The surface this nanobody covers is mostly helical, a patch of leucines, alanines and isoleucines with a short loop at one side and charged residues around the rim. It belongs to a helix-turn-helix protein from Oxalobacteraceae. Every structure and binding effect described here is computed, and nothing has been measured.

The target: MNAEHSIPSTHTTELARLVNCLDELAFAALAGVKLTTLEAWRKRGEGPEYVLLGRSYLYPIAAVQAYIDRRVRKRTSIRAKDQLL

The starting nanobody: EVQLVESGGGLVQPGGSLRLSCAASGSISNLIIMAWYRQAPGKGRELVAGIFSDGFTLYADSVKGRFTISRDNAKNTLYLQMNSLRPEDTAVYYCAFAEFDEDDNDVDYYWGQGTLVTVSS

A model of the two together, with the target as the first chain:
Amino acid sequence: MNAEHSIPSTHTTELARLVNCLDELAFAALAGVKLTTLEAWRKRGEGPEYVLLGRSYLYPIAAVQAYIDRRVRKRTSIRAKDQLL
Amino acid sequence: EVQLVESGGGLVQPGGSLRLSCAASGSISNLIIMAWYRQAPGKGRELVAGIFSDGFTLYADSVKGRFTISRDNAKNTLYLQMNSLRPEDTAVYYCAFAEFDEDDNDVDYYWGQGTLVTVSS
Repeated sequence: MNAEHSIPSTHTTELARLVNCLDELAFAALAGVKLTTLEAWRKRGEGPEYVLLGRSYLYPIAAVQAYIDRRVRKRTSIRAKDQLL
Repeated sequence: EVQLVESGGGLVQPGGSLRLSCAASGSISNLIIMAWYRQAPGKGRELVAGIFSDGFTLYADSVKGRFTISRDNAKNTLYLQMNSLRPEDTAVYYCAFAEFDEDDNDVDYYWGQGTLVTVSS
């Protein structure tokens, strides 16, 4: 396992904010999930849209906002209305 | 060991206001975010608002313009000012703090017990 993208640096967090993004640690914390869960989400195409900029996963604030407002369930993506969004 | 205690809930009429507080006992060395979540009966827990350790804030669209999250840096106290309350805001409100756990290289969460907010005539 490569630890480079598992421990975001303070520099990475600051850069993410400058480009209107959250880094993966910030998004995981907001979403209430572990980093390992977030990695699994990315592999399955779940969770908000993101970009890989260099070695950093960045989550645009607009994508994070859309995720907050839809509240995607874990298993089968389901009717957004079941989550009362 | 960190414990969170919410306060400020209660019964209020539509259009009213409440201010929730969440006080932390203990120290958090690698704080990422402090946030308010809520859970209405029969529904899942949803994010209301979060404030990151650098001061950046995010809100659910349903509360934007009505709720304001803030913190007291000196006391590790989180606040939620709730204005223009609606019956749909009725829920148990929870505060949560998340920190980076260097031993596990992952996020750890601390949750309060919840405070009930009822918006009703």

Residues are numbered sequentially along each chain, without an antibody numbering scheme. At the start, the binder's CDR1 lies over target L25, A29 and L30. CDR2 covers target R17, L22 and A26, CDR3 runs along target G32 to L35, and the framework meets the helix carrying target Q65, I68 and D69. Each variant mutates the running best, initially this design, and is compared with it.

With Y109→F in CDR3, the binder is predicted to hold the target more tightly. The tyrosine hydrogen-bonds to the backbone of target A28 and V33. Phenylalanine gives up those bonds but keeps its ring against target A29, G32 and V33. A partly buried hydroxyl has to shed water, so its bonds may not have repaid that cost. F109 joins the running best.

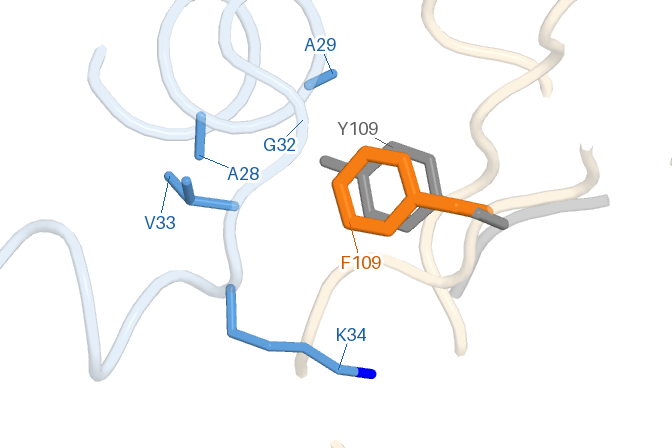
Y109→F beside target A28, A29 and G32 to K34, with the old side chain in gray, the new one in orange and the target in blue. Only one of the repeated predictions is pictured each time, with dashes for its possible hydrogen bonds; some don't hold up in repeat predictions, and the text doesn't count them.

Given I33→F in CDR1, the variant is expected to fall far short of the running best. Both side chains rest on target A29 and L30, but the neighbors shift. Binder L58 takes up contact with target L30 as F52 loses it, and the framework loses its hydrogen bonds from D61 to target D69 and from K64 to target Q65. In these surroundings, the larger ring seems to unsettle the fit.

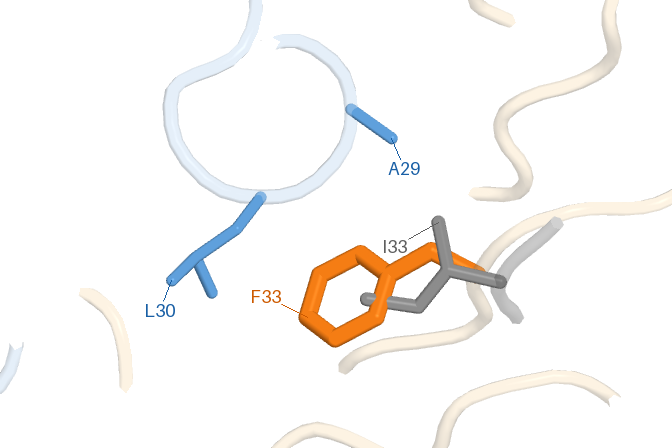
I33→F with target A29 and L30.

The short version for I33→L + D54→N: worse predicted binding. Leucine still covers target A29 and L30, though binder V107 slips off A29. In CDR2, neutral asparagine only grazes target R17, where aspartate forms a salt bridge. The missing charge is a plausible cause, but the two mutations can't be separated.

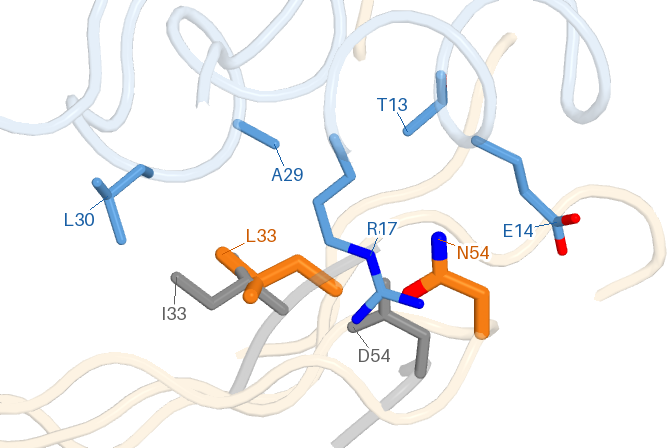
I33→L + D54→N with target T13, E14, R17, A29 and L30.

With D106→Q + F109→L, both in CDR3, predicted binding is far looser. In the running best, D106 lies against target K34 and L35 and hydrogen-bonds to the L35 backbone, while F109 covers A29, G32 and V33. The variant can't be placed reliably on the target, so whether the lost charge or the lost ring matters more is unclear.

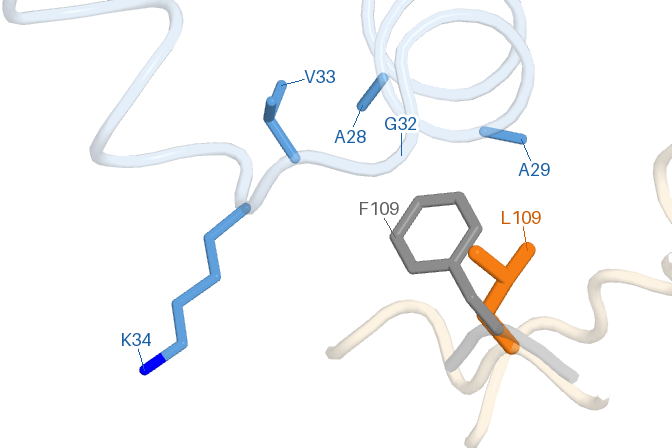
F109→L with target A28, A29 and G32 to K34.

Given F100→Y in CDR3, the variant is expected to bind about as well as the running best. Either ring leans on target L25, and the added hydroxyl finds no steady partner, which may be why it makes so little difference. F100 stays.

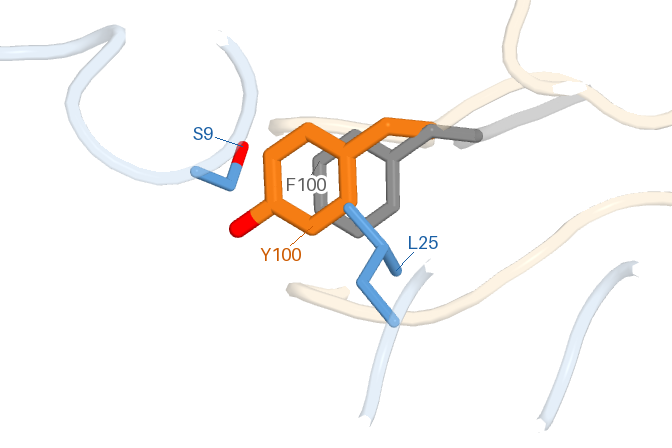
F100→Y with target S9 and L25.

L58→Y + N105→S comes out with weaker predicted binding. In CDR2, L58 only brushes the target, whereas tyrosine reaches target L30, V64, Q65 and I68 and hydrogen-bonds to Q65. Meanwhile, binder Y59 and K64 lose their own bonds to Q65, and L47 leaves target I68. Position 105 in CDR3 is marginal either way. The tyrosine appears to win its contacts at its neighbors' expense.

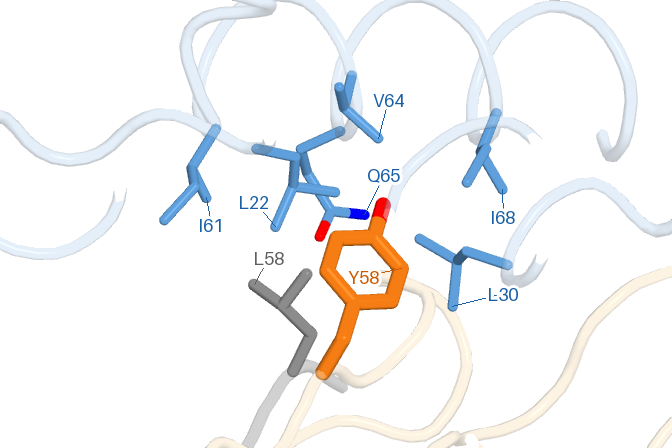
L58→Y with target L22, L30, I61, V64, Q65 and I68.

Carrying D54→E + F109→L, the binder is predicted to grip much more loosely. Glutamate keeps the charge that pairs with target R17 but adds a carbon, and leucine removes the flat ring beside target G32. No trustworthy pose emerges. Both variants with L109 fare this way, which casts suspicion on it, though each carries another mutation.

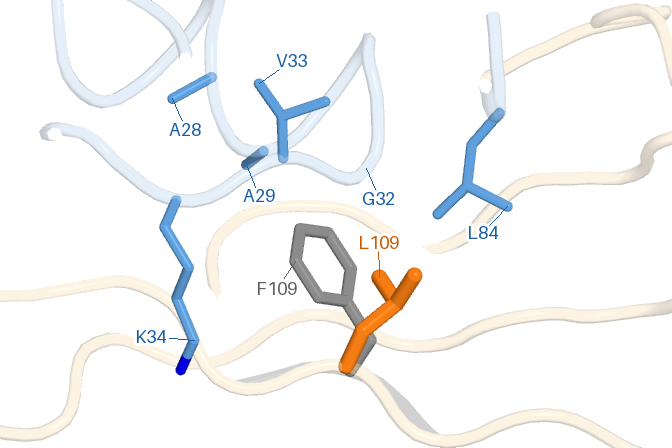
F109→L with target A28, A29, G32 to K34 and L84.

Given I33→F + F56→L, the variant is expected to surpass the running best. F33 sits on target A29 and L30, as isoleucine does. In CDR2, L56 keeps the phenylalanine's contact with target I61 and adds one with R17, while binder L58 reaches target I68.

I33→F alone is a large predicted loss on this same background, so F56→L is what turns the result around. Perhaps a smaller residue at 56 lets the binder settle with the bigger one at 33. Whether F33 adds anything is unknown, since L56 is never tried with I33. Both are carried forward.

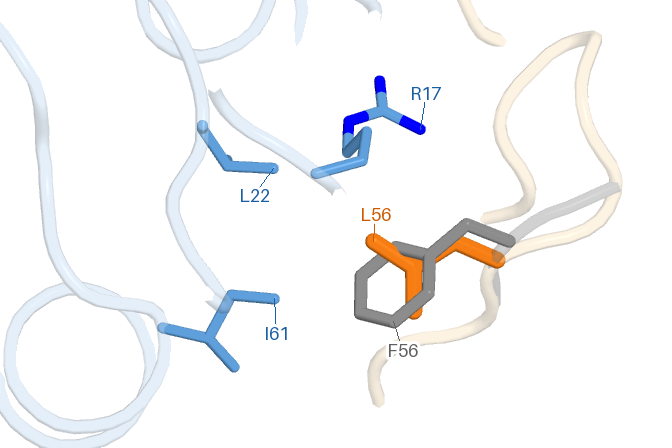
F56→L with target R17, L22 and I61.

In brief, F33→K + D54→E means much worse predicted binding. Lysine puts a charge where a ring covers the nonpolar target A29 and L30, and glutamate lengthens the partner of target R17. Burying a charge is usually costly, but without a dependable pose that explanation remains a guess.

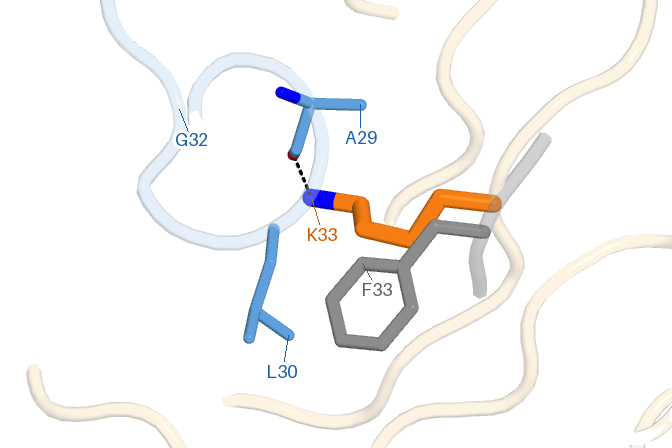
F33→K with target A29, L30 and G32.

With D54→Y + D106→E, the modelled binding is far weaker. Tyrosine can't replace the salt bridge to target R17, and glutamate lengthens the side chain lying against target K34 and L35. The position of the binder is again too uncertain to show new contacts.

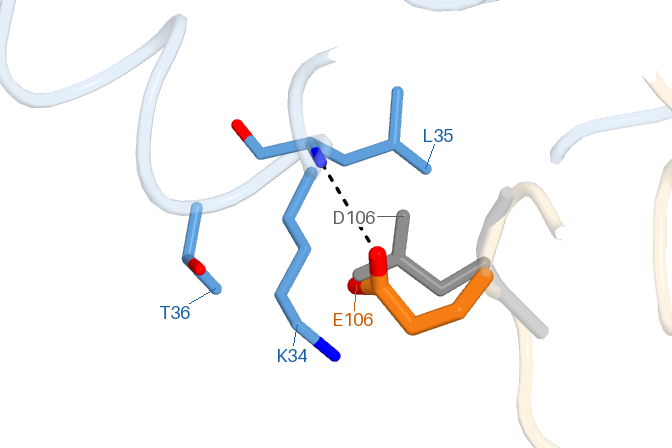
D106→E with target K34, L35 and T36.

Given F52→W + L56→F in CDR2, binding is expected to fall well below that of the running best. Tryptophan keeps the contacts with target L22, A26 and L30 and adds a hydrogen bond to the A26 backbone, while F56 still meets target R17 and I61. Farther off, binder L47 and L58 lose target I68, and Y59 loses its backbone bond to target Q65. The extra bulk may lever the binder away from that helix. This variant also restores the F33 and F56 pairing that fared poorly before.

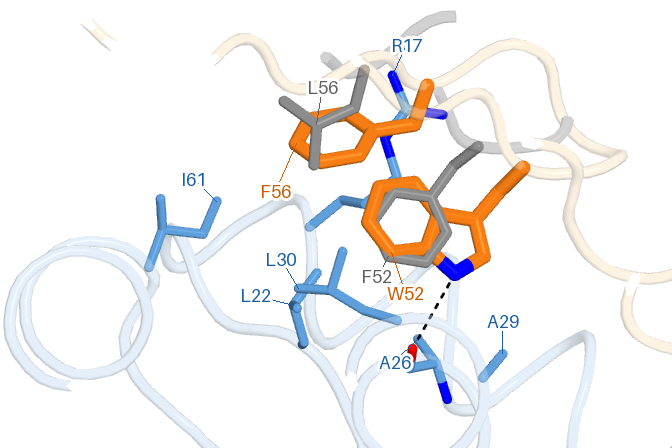
F52→W + L56→F with target R17, L22, A26, A29, L30 and I61.

The call on E99→F + F109→H, both in CDR3: better predicted binding. Histidine keeps a flat ring against target G32 and hydrogen-bonds to the A29 backbone, though it gives up the close fit against A29 and V33. Position 99 has no lasting target contact before or after, so any effect there is presumably indirect, perhaps through loop shape. Binder F100 gains target P8 and V107 gains target L25, while L56 lets go of target I61. Neither mutation can claim the credit alone, and both enter the running best.

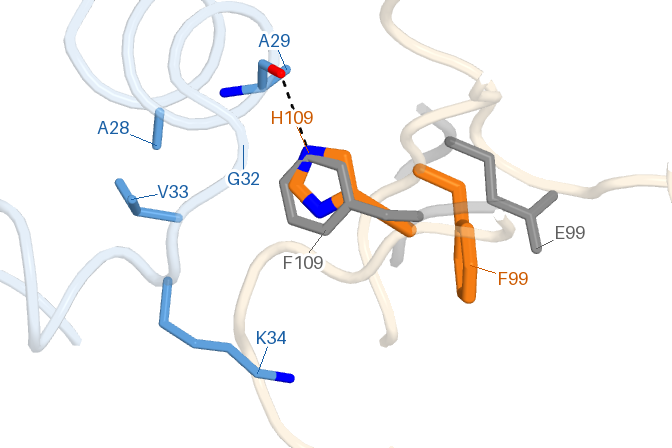
E99→F + F109→H with target A28, A29 and G32 to K34.

With N105→G + H109→N, the binder is predicted to hold on more loosely. Asparagine only skims target A29 and G32, losing the histidine's backbone bond and ring contact. Position 105 stays at the fringe of target L35, although glycine could make CDR3 floppier. Added contacts from binder D54 to target R17 and from L56 to target I61 apparently don't compensate.

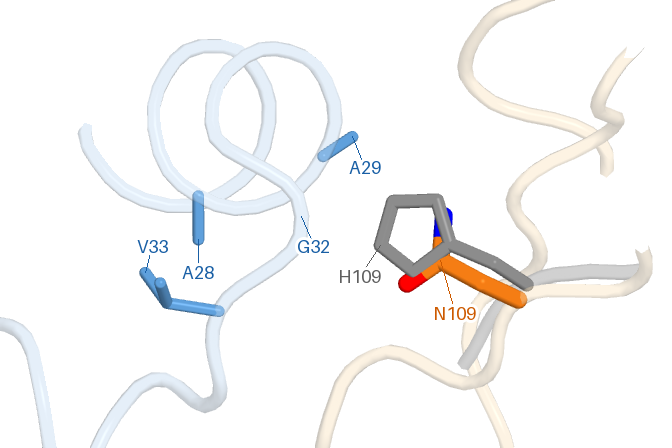
H109→N with target A28, A29, G32 and V33.

Given F52→W + L58→Y, predicted binding drops far below the running best. W52 again covers target L22, A26 and L30 and bonds to the A26 backbone, and Y58 reaches target I68. But binder L47 loses I68, and the backbone bonds from Y59 to target Q65 and from D61 to target D69 disappear. Each mutation has now appeared twice alongside lost contacts with this helix, which suggests there is little room for larger rings.

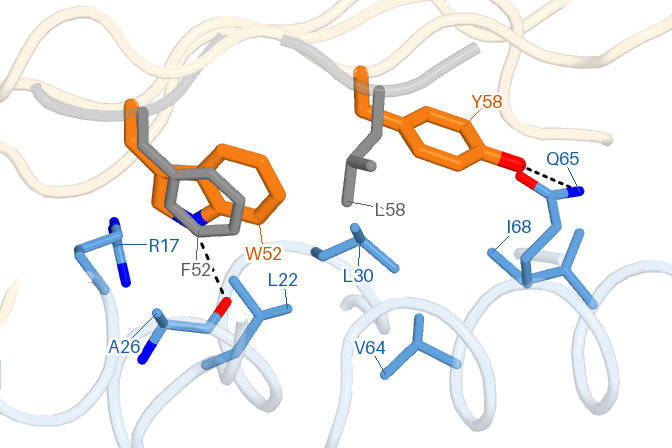
F52→W + L58→Y with target R17, L22, A26, L30, V64, Q65 and I68.

For D54→Q + L56→D, the computed result is much weaker binding. The negative charge moves along CDR2, so D56 forms the salt bridge with target R17 and Q54 hardly reaches it. Binder V107 gains target A28, but L47 loses target I68, F100 loses target P8, and Y59 loses its bond to target Q65. A salt bridge from this new position seems a poor substitute for the aspartate and leucine together.

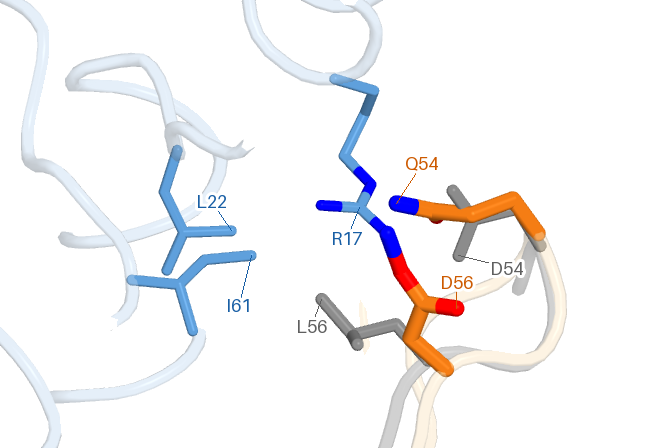
D54→Q + L56→D with target R17, L22 and I61.

With F33→V + D106→E, the prediction is looser binding. Valine still touches target A29 and L30, glutamate keeps the aspartate's contacts with target K34 and L35, including the backbone bond, and binder V107 gains target A28. These contacts don't explain the loss, though valine may fill its space less completely.

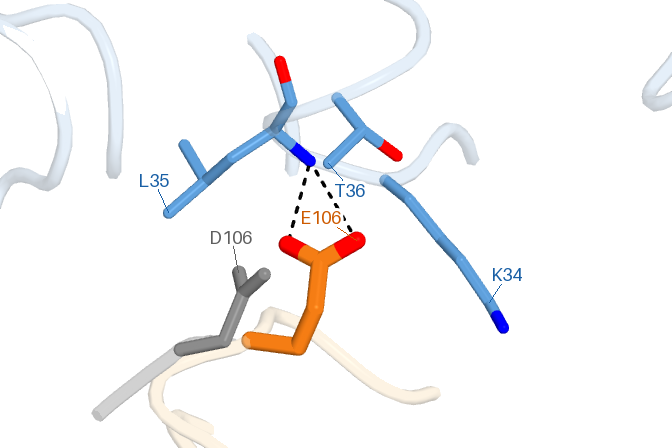
D106→E with target K34, L35 and T36.

The best design overall carries I33→F + F56→L + E99→F + Y109→H. It has a confidently modelled interface and is predicted to bind far better than the starting nanobody.

The final sequence: EVQLVESGGGLVQPGGSLRLSCAASGSISNLIFMAWYRQAPGKGRELVAGIFSDGLTLYADSVKGRFTISRDNAKNTLYLQMNSLRPEDTAVYYCAFAFFDEDDNDVDHYWGQGTLVTVSS

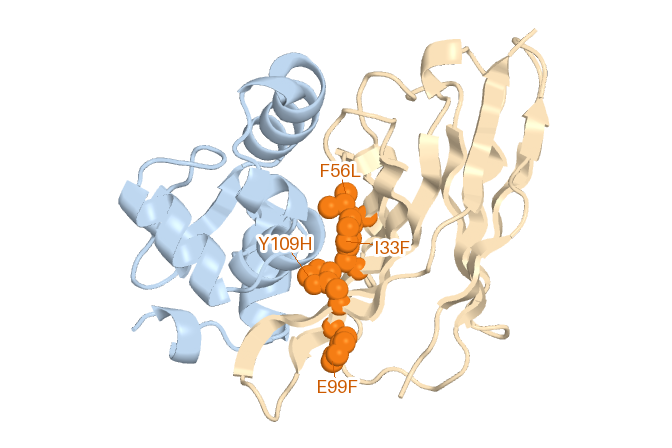
The final complex, with the target in pale blue, the binder in pale orange and the side chains that differ from the start as orange spheres.

For this target, the predictions favor a nonpolar center. Binder I32, F33, F52, F100 and V107 cover target L22, L25, A26, A29 and L30, and tyrosine serves about equally well at 100. Phenylalanine at 33 is favored only alongside leucine at 56. At 109, the preference appears to be a compact, flat ring against target G32, either phenylalanine or the histidine that arrives with F99.

At the rim, the predictions favor keeping the short aspartates: D54 for target R17, and D106 for target K34 and L35. Every variant replacing either does worse, though always with a second mutation present. Binder D108 also pairs with target K34, but is untested.

The changes to be wary of are a charge at 33 or 56, a residue without a ring at 109, and extra bulk at 52, 56 or 58. Several of the variants predicted to be weaker gain a hydrogen bond or salt bridge locally while losing some of the hold that binder L47, Y59, D61 and K64 have on target Q65, I68 and D69. The predictions favor side chains that fit their own patch and leave that hold in place.